Side-chain changes in a minibinder against a periplasmic heavy metal sensor

The target, a periplasmic heavy metal sensor from Phaeodactylibacter sp., possibly a single domain of it: MKKLILCFFWLAFLGSAMGQTRETLVQQATDEMLSLYQLNGQQAEEMLTIQERRFRNLESIEPLRESDLKLYLQKKNSIRELTQASIKRMLTEQQLAVFNAQVVERRKQESALIQRLKAEGATKEDIQYAIWEME

The starting design, a 74-residue minibinder: MTEEERKKRFEELIEELLELIEQSKNPESRELFDKIIEILDELMKSPNKEIFAIVLGVFEEFKKQERELERRAQ

Folding the sequences together gives this model.
Amino acid sequence: MKKLILCFFWLAFLGSAMGQTRETLVQQATDEMLSLYQLNGQQAEEMLTIQERRFRNLESIEPLRESDLKLYLQKKNSIRELTQASIKRMLTEQQLAVFNAQVVERRKQESALIQRLKAEGATKEDIQYAIWEME
Amino acid sequence: MTEEERKKRFEELIEELLELIEQSKNPESRELFDKIIEILDELMKSPNKEIFAIVLGVFEEFKKQERELERRAQ
Repeated sequence: MKKLILCFFWLAFLGSAMGQTRETLVQQATDEMLSLYQLNGQQAEEMLTIQERRFRNLESIEPLRESDLKLYLQKKNSIRELTQASIKRMLTEQQLAVFNAQVVERRKQESALIQRLKAEGATKEDIQYAIWEME
Repeated sequence: MTEEERKKRFEELIEELLELIEQSKNPESRELFDKIIEILDELMKSPNKEIFAIVLGVFEEFKKQERELERRAQ
């Protein structure tokens, strides 16, 4: 719990900084993945490429946020899936255990979100949008 | 590049993608996977919703293959 709170405050601080560049976001995300998966040097180079693609794509869809929210969210989710597929492919079996734990955790969070929204009377469409908004 | 040329380019990329997906059923093709990822990345840049639907279909196919592999491992 304390580790999650520290990460949240650190990310909030960087997110509030004026002039944060794509290069900074790419490096930060790459470093987080190096630590999470204990990547070797070749994997670290591949991760940098993956994160560069991720943030380039996220930047390219940003105008859709105001003009076509549904398409924005669908593309954002597809970028996440593309990124996850690329990461998974380069991992060793030992590192895959960490990846699979992250998948299980996300599925639990998704299930809890769905249950909460159903109890609140949300439609299937509202639920789908909420799932696409998840990080 | 004109809109007609851009559409022809995307159509060619889609045809190549479909051929690569058929070949990707061979699990030892890392270079094939890298090519598929590059084409998906390019197709995602299109504002055309029909092209993006193809991207969504490819991700659904990858998820089906992953579930099938997990099922066989049990």

The site on the target is mostly helical. It offers nonpolar side chains, including L71, I79, L82 and A85, among the basic R53, R56, K75, K88 and R89, the acidic D68 and E81, and polar residues such as N57 and S78. The binder faces it with its second and third helices. All structures and binding effects described here come from computation rather than measurement.

Each mutant is made from the running best, initially the starting design, and compared with it. Mutations are always in the binder, and target residues are marked as such.

Q: M44, on helix 2, lies against target S78, I79 and L82 and makes a backbone hydrogen bond to target K75. V55, on helix 3, has no lasting contact. What comes of M to Y at position 44 with V to A at position 55?

A: The mutant is expected to be a much stronger binder and becomes the running best. Y44 keeps the backbone bond, rests against target N57, K75, S78 and I79, and adds hydrogen bonds to target S78 and the I79 backbone. A55 makes no steady contact, so tyrosine's large ring and hydroxyl are the likelier cause, although the mutations are not tested separately.

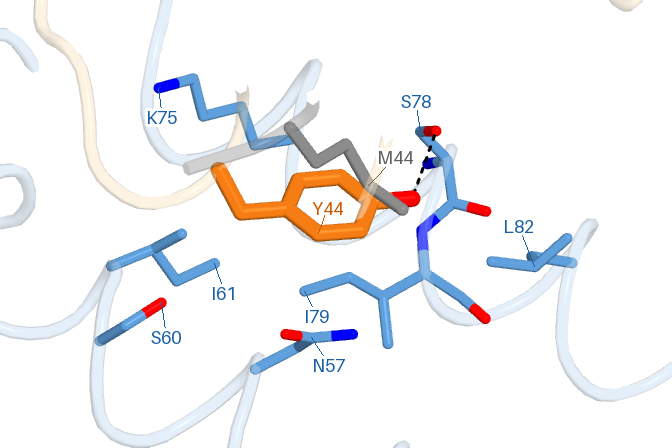
M to Y at position 44, with the old side chain gray, the new one orange, and target residues including N57, S78 and I79 blue. In every panel, a dashed line is a polar contact in that particular model; some don't hold up in repeat predictions, and the text doesn't count them.

Q: In this running best, R30 on helix 2 only grazes target R89, and L56 on helix 3 brushes target S78. How does R to W at position 30 fare with L to H at position 56?

A: It underperforms badly in silico, and no reliable bound structure emerges. Such faint original contacts do not explain the loss.

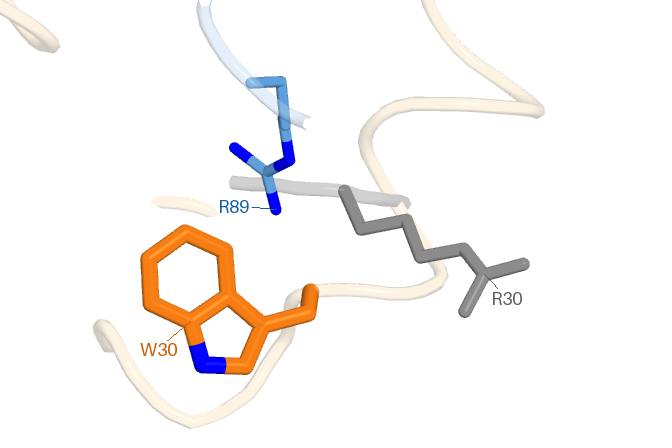
R to W at position 30, beside target R89.

Q: On helix 3, K49 forms a salt bridge with target D68 and leans on target L71, while F62 hardly reaches target R89. What about K to R at position 49 plus F to W at position 62?

A: The pair is predicted to impair binding severely, leaving the binder's placement uncertain. Arginine preserves the charge, so the size or shape of either replacement may be responsible.

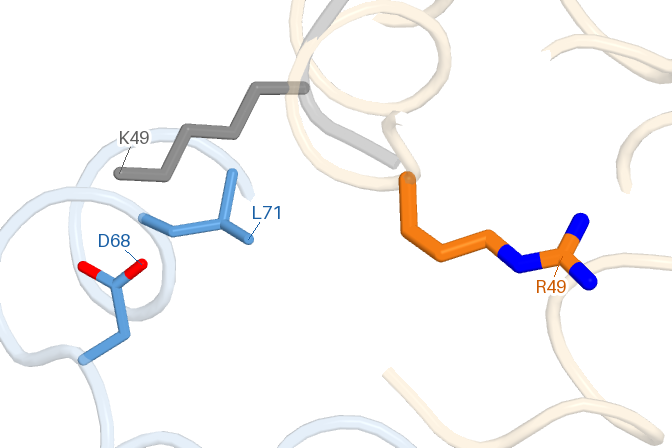
K to R at position 49, overlaid on the earlier pose near target D68 and L71.

Q: Y44 sits among target N57, K75, S78 and I79, and E66 on helix 3 pairs with target R89. What follows from Y to I at position 44 and E to L at position 66?

A: A far weaker binder is expected, with no dependable model of the complex. Isoleucine lacks the ring and hydroxyl, and leucine cannot form a salt bridge; either loss could matter.

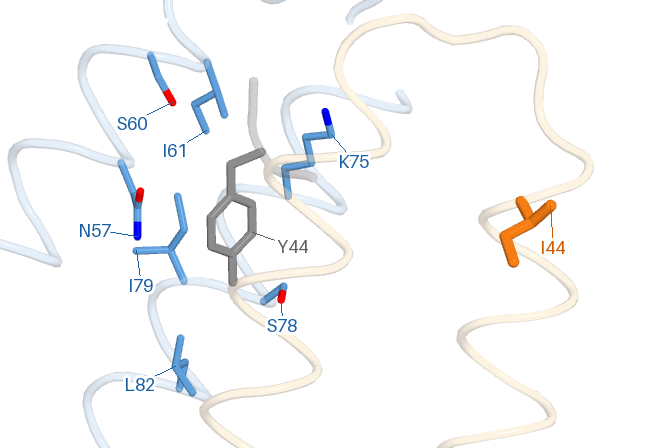
Y to I at position 44, overlaid on the earlier pose near target N57, K75, S78 and I79.

Q: L40, a helical turn from Y44, touches target L82, while the tyrosine hydrogen-bonds to target S78 and I79. What happens with L to M at position 40 and Y to W at position 44?

A: In silico, the mutant underperforms by a wide margin and cannot be placed with confidence. Tryptophan is aromatic but bulkier and lacks the hydroxyl, so it may fit poorly. The more flexible methionine could also contribute.

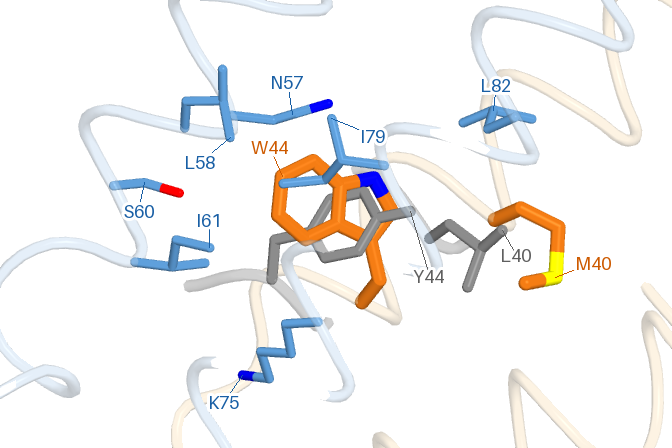
Y to W at position 44 and L to M at position 40, overlaid on the earlier pose near target N57, I79 and L82.

Q: F33 on helix 2 covers target L82, A85, S86 and R89, and F52 on helix 3 meets target Q74 and K75. What is the effect of F to Q at position 33 with F to W at position 52?

A: These mutations are predicted to impair binding greatly, and no convincing arrangement is found. Polar glutamine probably covers the nonpolar patch less well, and tryptophan may crowd its neighbours.

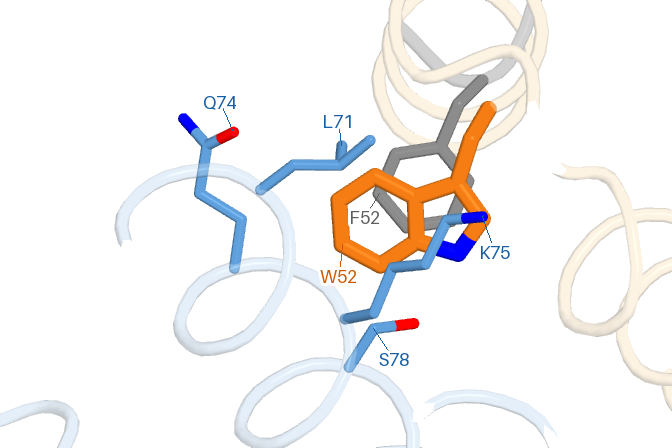
F to W at position 52, overlaid on the earlier pose near target L71, Q74, K75 and S78.

Q: P47, in the loop before helix 3, lightly touches target L71 and K75, and K49 pairs with target D68. How do P to V at position 47 and K to V at position 49 compare?

A: The result is expected to be a much weaker binder, with its bound position unresolved. Removing proline may loosen the loop, while valine at 49 gives up the charge and is less suited to a helix.

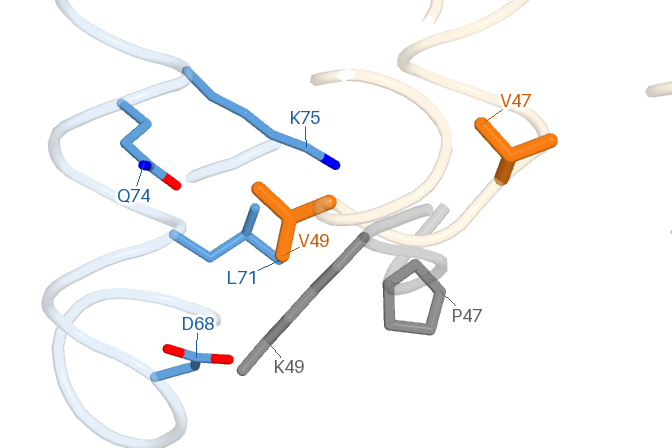
K to V at position 49 and P to V at position 47, overlaid on the earlier pose near target D68, L71 and K75.

Q: F33 lies over the patch around target L82 and A85, and E60 on helix 3 sits near the similarly charged target E81. What do F to D at position 33 and E to K at position 60 do?

A: Together they underperform heavily in silico and yield no trustworthy complex. Lysine could in principle attract target E81, but any benefit may be outweighed by putting a charged aspartate against nonpolar surface.

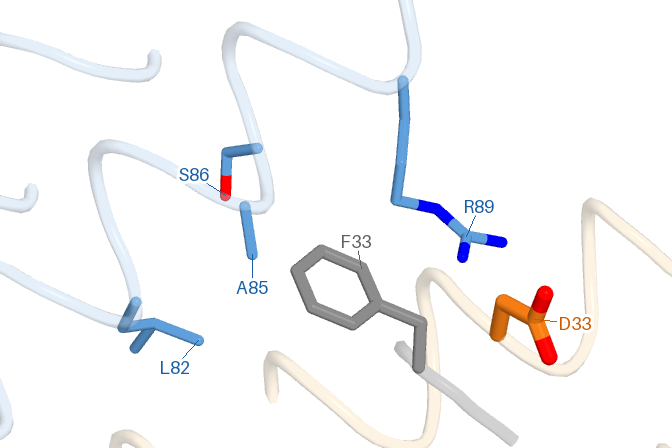
F to D at position 33, overlaid on the earlier pose near target L82, A85, S86 and R89.

Q: The loop residue S24 has no consistent target contact, and R30 just reaches target R89. What results from S to G at position 24 with R to K at position 30?

A: The combination is predicted to improve binding greatly, and both mutations join the running best. G24 and K30 touch the target no more than their predecessors, but binder P27 gains a backbone hydrogen bond to target R89. Glycine's flexibility or lysine's smaller head may let the loop settle differently.

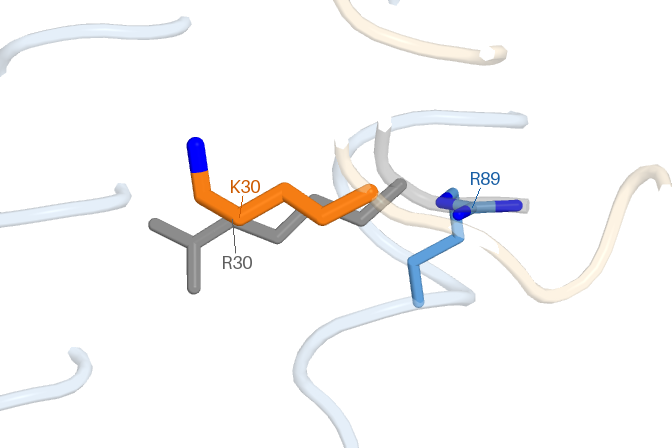
R to K at position 30, beside target R89.

Q: F59 on helix 3 rests against target E81 and L82. What does F to Y at position 59 do by itself?

A: This mutant is expected to be a far weaker binder. Y59 still touches target L82 but loses target E81. The only addition is a hydroxyl, which suggests that this spot has little room for a polar tip on the ring.

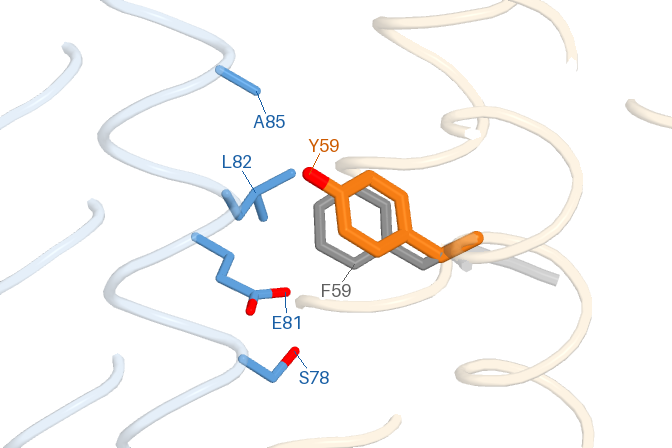
F to Y at position 59, with target S78, E81, L82 and A85.

Q: F33 spans target L82, A85, S86 and R89, and L40 also meets target L82. How about F to Y at position 33 and L to F at position 40?

A: The mutant underperforms in silico. F40 keeps its contact, but Y33 retains only target A85 and R89, and binder P27, S29 and E66 lose their bonds to target R89. The larger side chains may crowd this end of the interface.

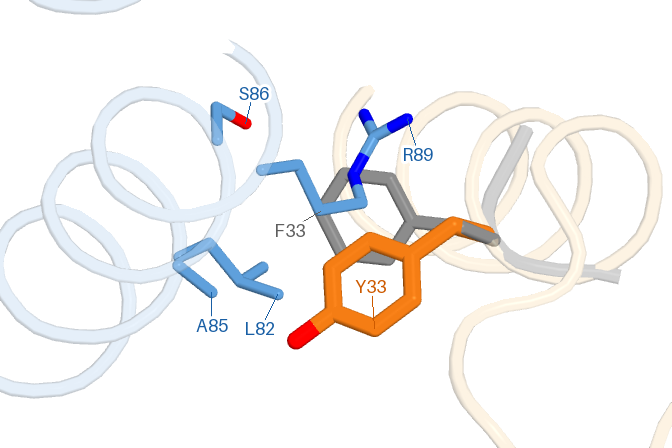
F to Y at position 33, with target L82, A85, S86 and R89.

Q: Y44 packs and hydrogen-bonds around target S78 and I79, while F59 contacts target E81 and L82. Where do Y to E at position 44 and F to L at position 59 lead?

A: They are predicted to impair binding sharply, and the binder has no clear placement. Both replace a ring with something smaller, so lost packing is a plausible cause.

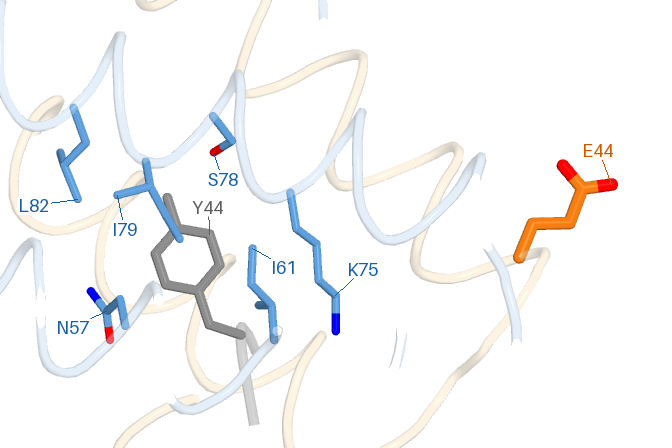
Y to E at position 44, overlaid on the earlier pose near target N57, K75, S78 and I79.

Q: P27, in the loop before helix 2, hydrogen-bonds through its backbone to target R89. What happens with P to K at position 27?

A: A much weaker binder is expected, without a reliable bound structure. Lysine has the same backbone carbonyl, so the loss may reflect proline's role in shaping the loop, or a new positive charge near target R89.

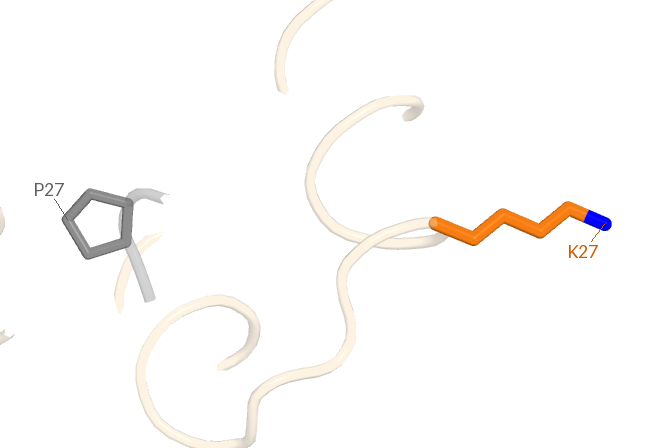
P to K at position 27, overlaid on the earlier pose, with no target residue close enough to draw.

Q: E60 lies near target E81, and E70, late in helix 3, forms a salt bridge with target K88. What comes of E to D at position 60 and E to R at position 70?

A: The mutant strongly underperforms in silico. D60 remains near the acidic target E81, while R70 now faces the positive target K88. Turning attraction into repulsion is a likely cost, though aspartate may also weaken the helix.

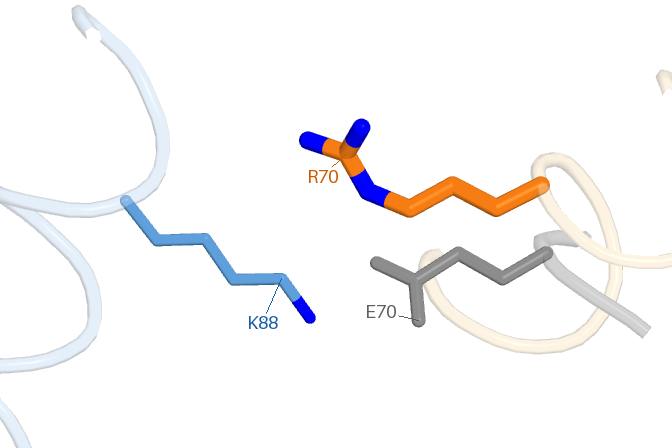
E to R at position 70, beside target K88.

Q: K30 skims target R89. D41 on helix 2 touches target R53, forms a salt bridge with target R56 and hydrogen-bonds to target N57. What about K to E at position 30 with D to L at position 41?

A: This pair is predicted to impair binding severely, and the modelled complex is uncertain. Leucine cannot make aspartate's polar contacts, but the charge reversal at 30 could equally be responsible.

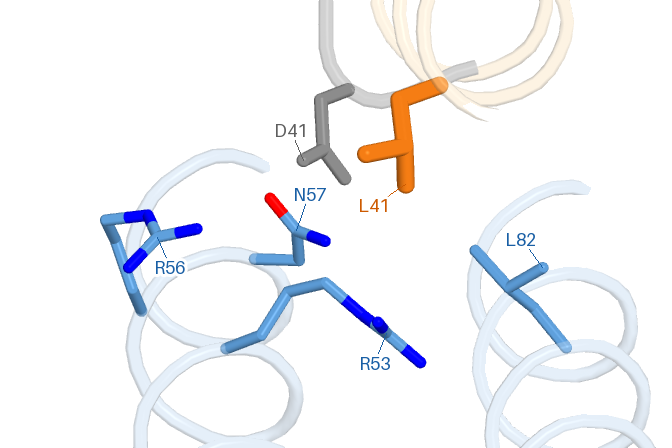
D to L at position 41, overlaid on the earlier pose near target R53, R56 and N57.

Q: Y44 and F52 both lie against target K75, with F52 also reaching target L71 and Q74. How do Y to T at position 44 and F to W at position 52 fare?

A: The mutant is expected to be a far weaker binder and finds no well-defined position. Threonine is probably too short to fill tyrosine's space, though tryptophan's share of the loss is unknown.

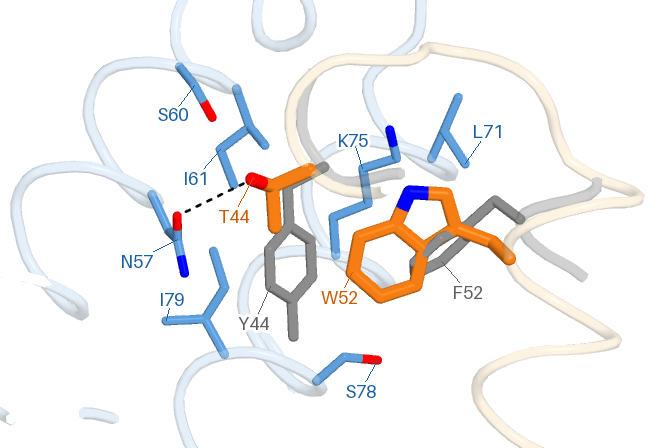
Y to T at position 44 and F to W at position 52, with target N57, L71, K75, S78 and I79.

Q: Far apart on helix 3, K49 and E66 form salt bridges with target D68 and R89, respectively. What follows from K to A at position 49 and E to L at position 66?

A: In silico, this mutant underperforms by a large margin. A49 touches only target L71, L66 has no steady contact, and the binder shifts, with F59 leaving target E81 and L82. One or both bridges may help hold the helix in register.

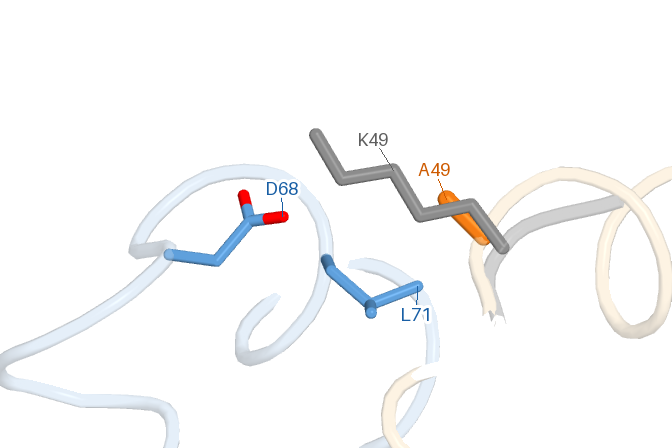
K to A at position 49, with target D68 and L71.

Q: L43, near the end of helix 2, contacts target K75 through a backbone hydrogen bond. What is the effect of L to A at position 43?

A: The mutation is predicted to improve binding and enters the running best. A43 keeps the backbone bond, and binder F52 gains contact with target S78. A small, helix-favoring side chain may let the neighbouring residues settle closer to the target.

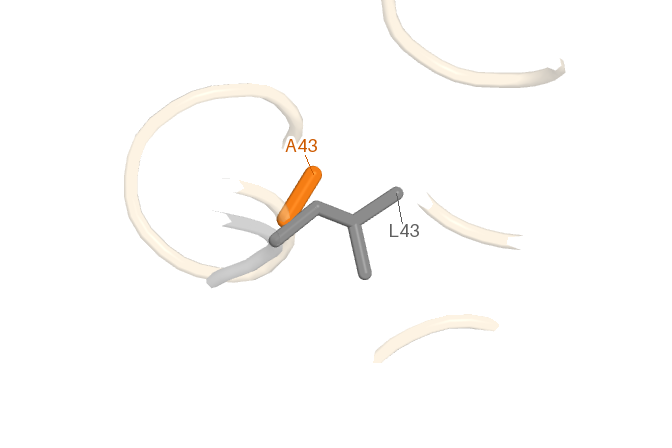
L to A at position 43, with no target residue close enough to draw.

Q: D41 engages target R53, R56 and N57, and E70 pairs with target K88. What do D to A at position 41 and E to D at position 70 do?

A: Predicted binding is about unchanged, and the running best stays as it is. A41 only brushes target N57, and D70 has no lasting contact. Both salt bridges therefore seem dispensable, unless the mutations offset each other. The earlier losses involving these positions may owe more to leucine's bulk, arginine's repulsion or the accompanying mutations.

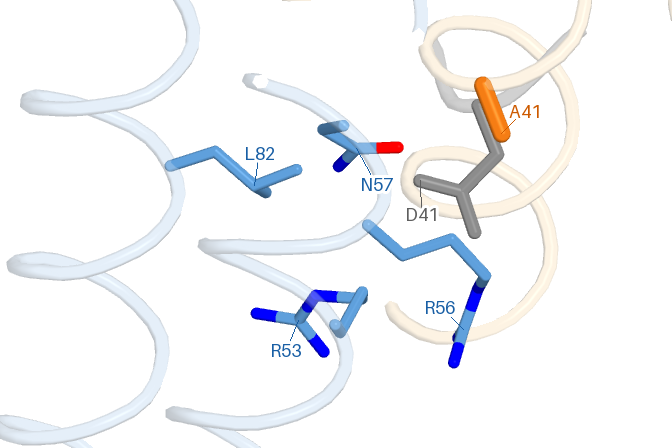
D to A at position 41, with target R53, R56, N57 and L82.

The overall best design carries G24, K30, A43, Y44 and A55, and is expected to be a much stronger binder than the start. Its sequence: MTEEERKKRFEELIEELLELIEQGKNPESKELFDKIIEILDEAYKSPNKEIFAIALGVFEEFKKQERELERRAQ

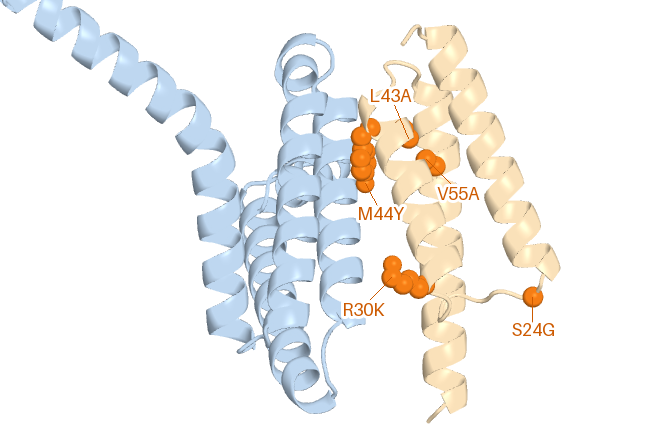
The final complex, with the target pale blue, the binder pale orange, and side chains that differ from the start as orange spheres.

For this target, the predictions favor an interface centred on closely fitted aromatic side chains. Tyrosine at binder position 44 combines packing with hydrogen bonds around target S78 and I79. Phenylalanine suits position 33, over target L82 and A85, position 52, beside target L71 and K75, and position 59, against target E81 and L82, with leucine alongside at 40. Every mutant that replaces one of these underperforms in silico, although only position 59 is tested alone.

Around that centre, the predictions favor proline at 27 and a small alanine at 43, whose backbones bond to target R89 and K75. They also favor keeping lysine at 49 opposite target D68 and glutamate at 66 opposite target R89, on the evidence of paired mutations, while the salt bridges from 41 and 70 appear less important. The changes to avoid are a hydroxyl on the ring at 59 and lysine at 27, and probably also polar residues at 33, tryptophan in place of the fitted rings, and a positive charge facing target K88.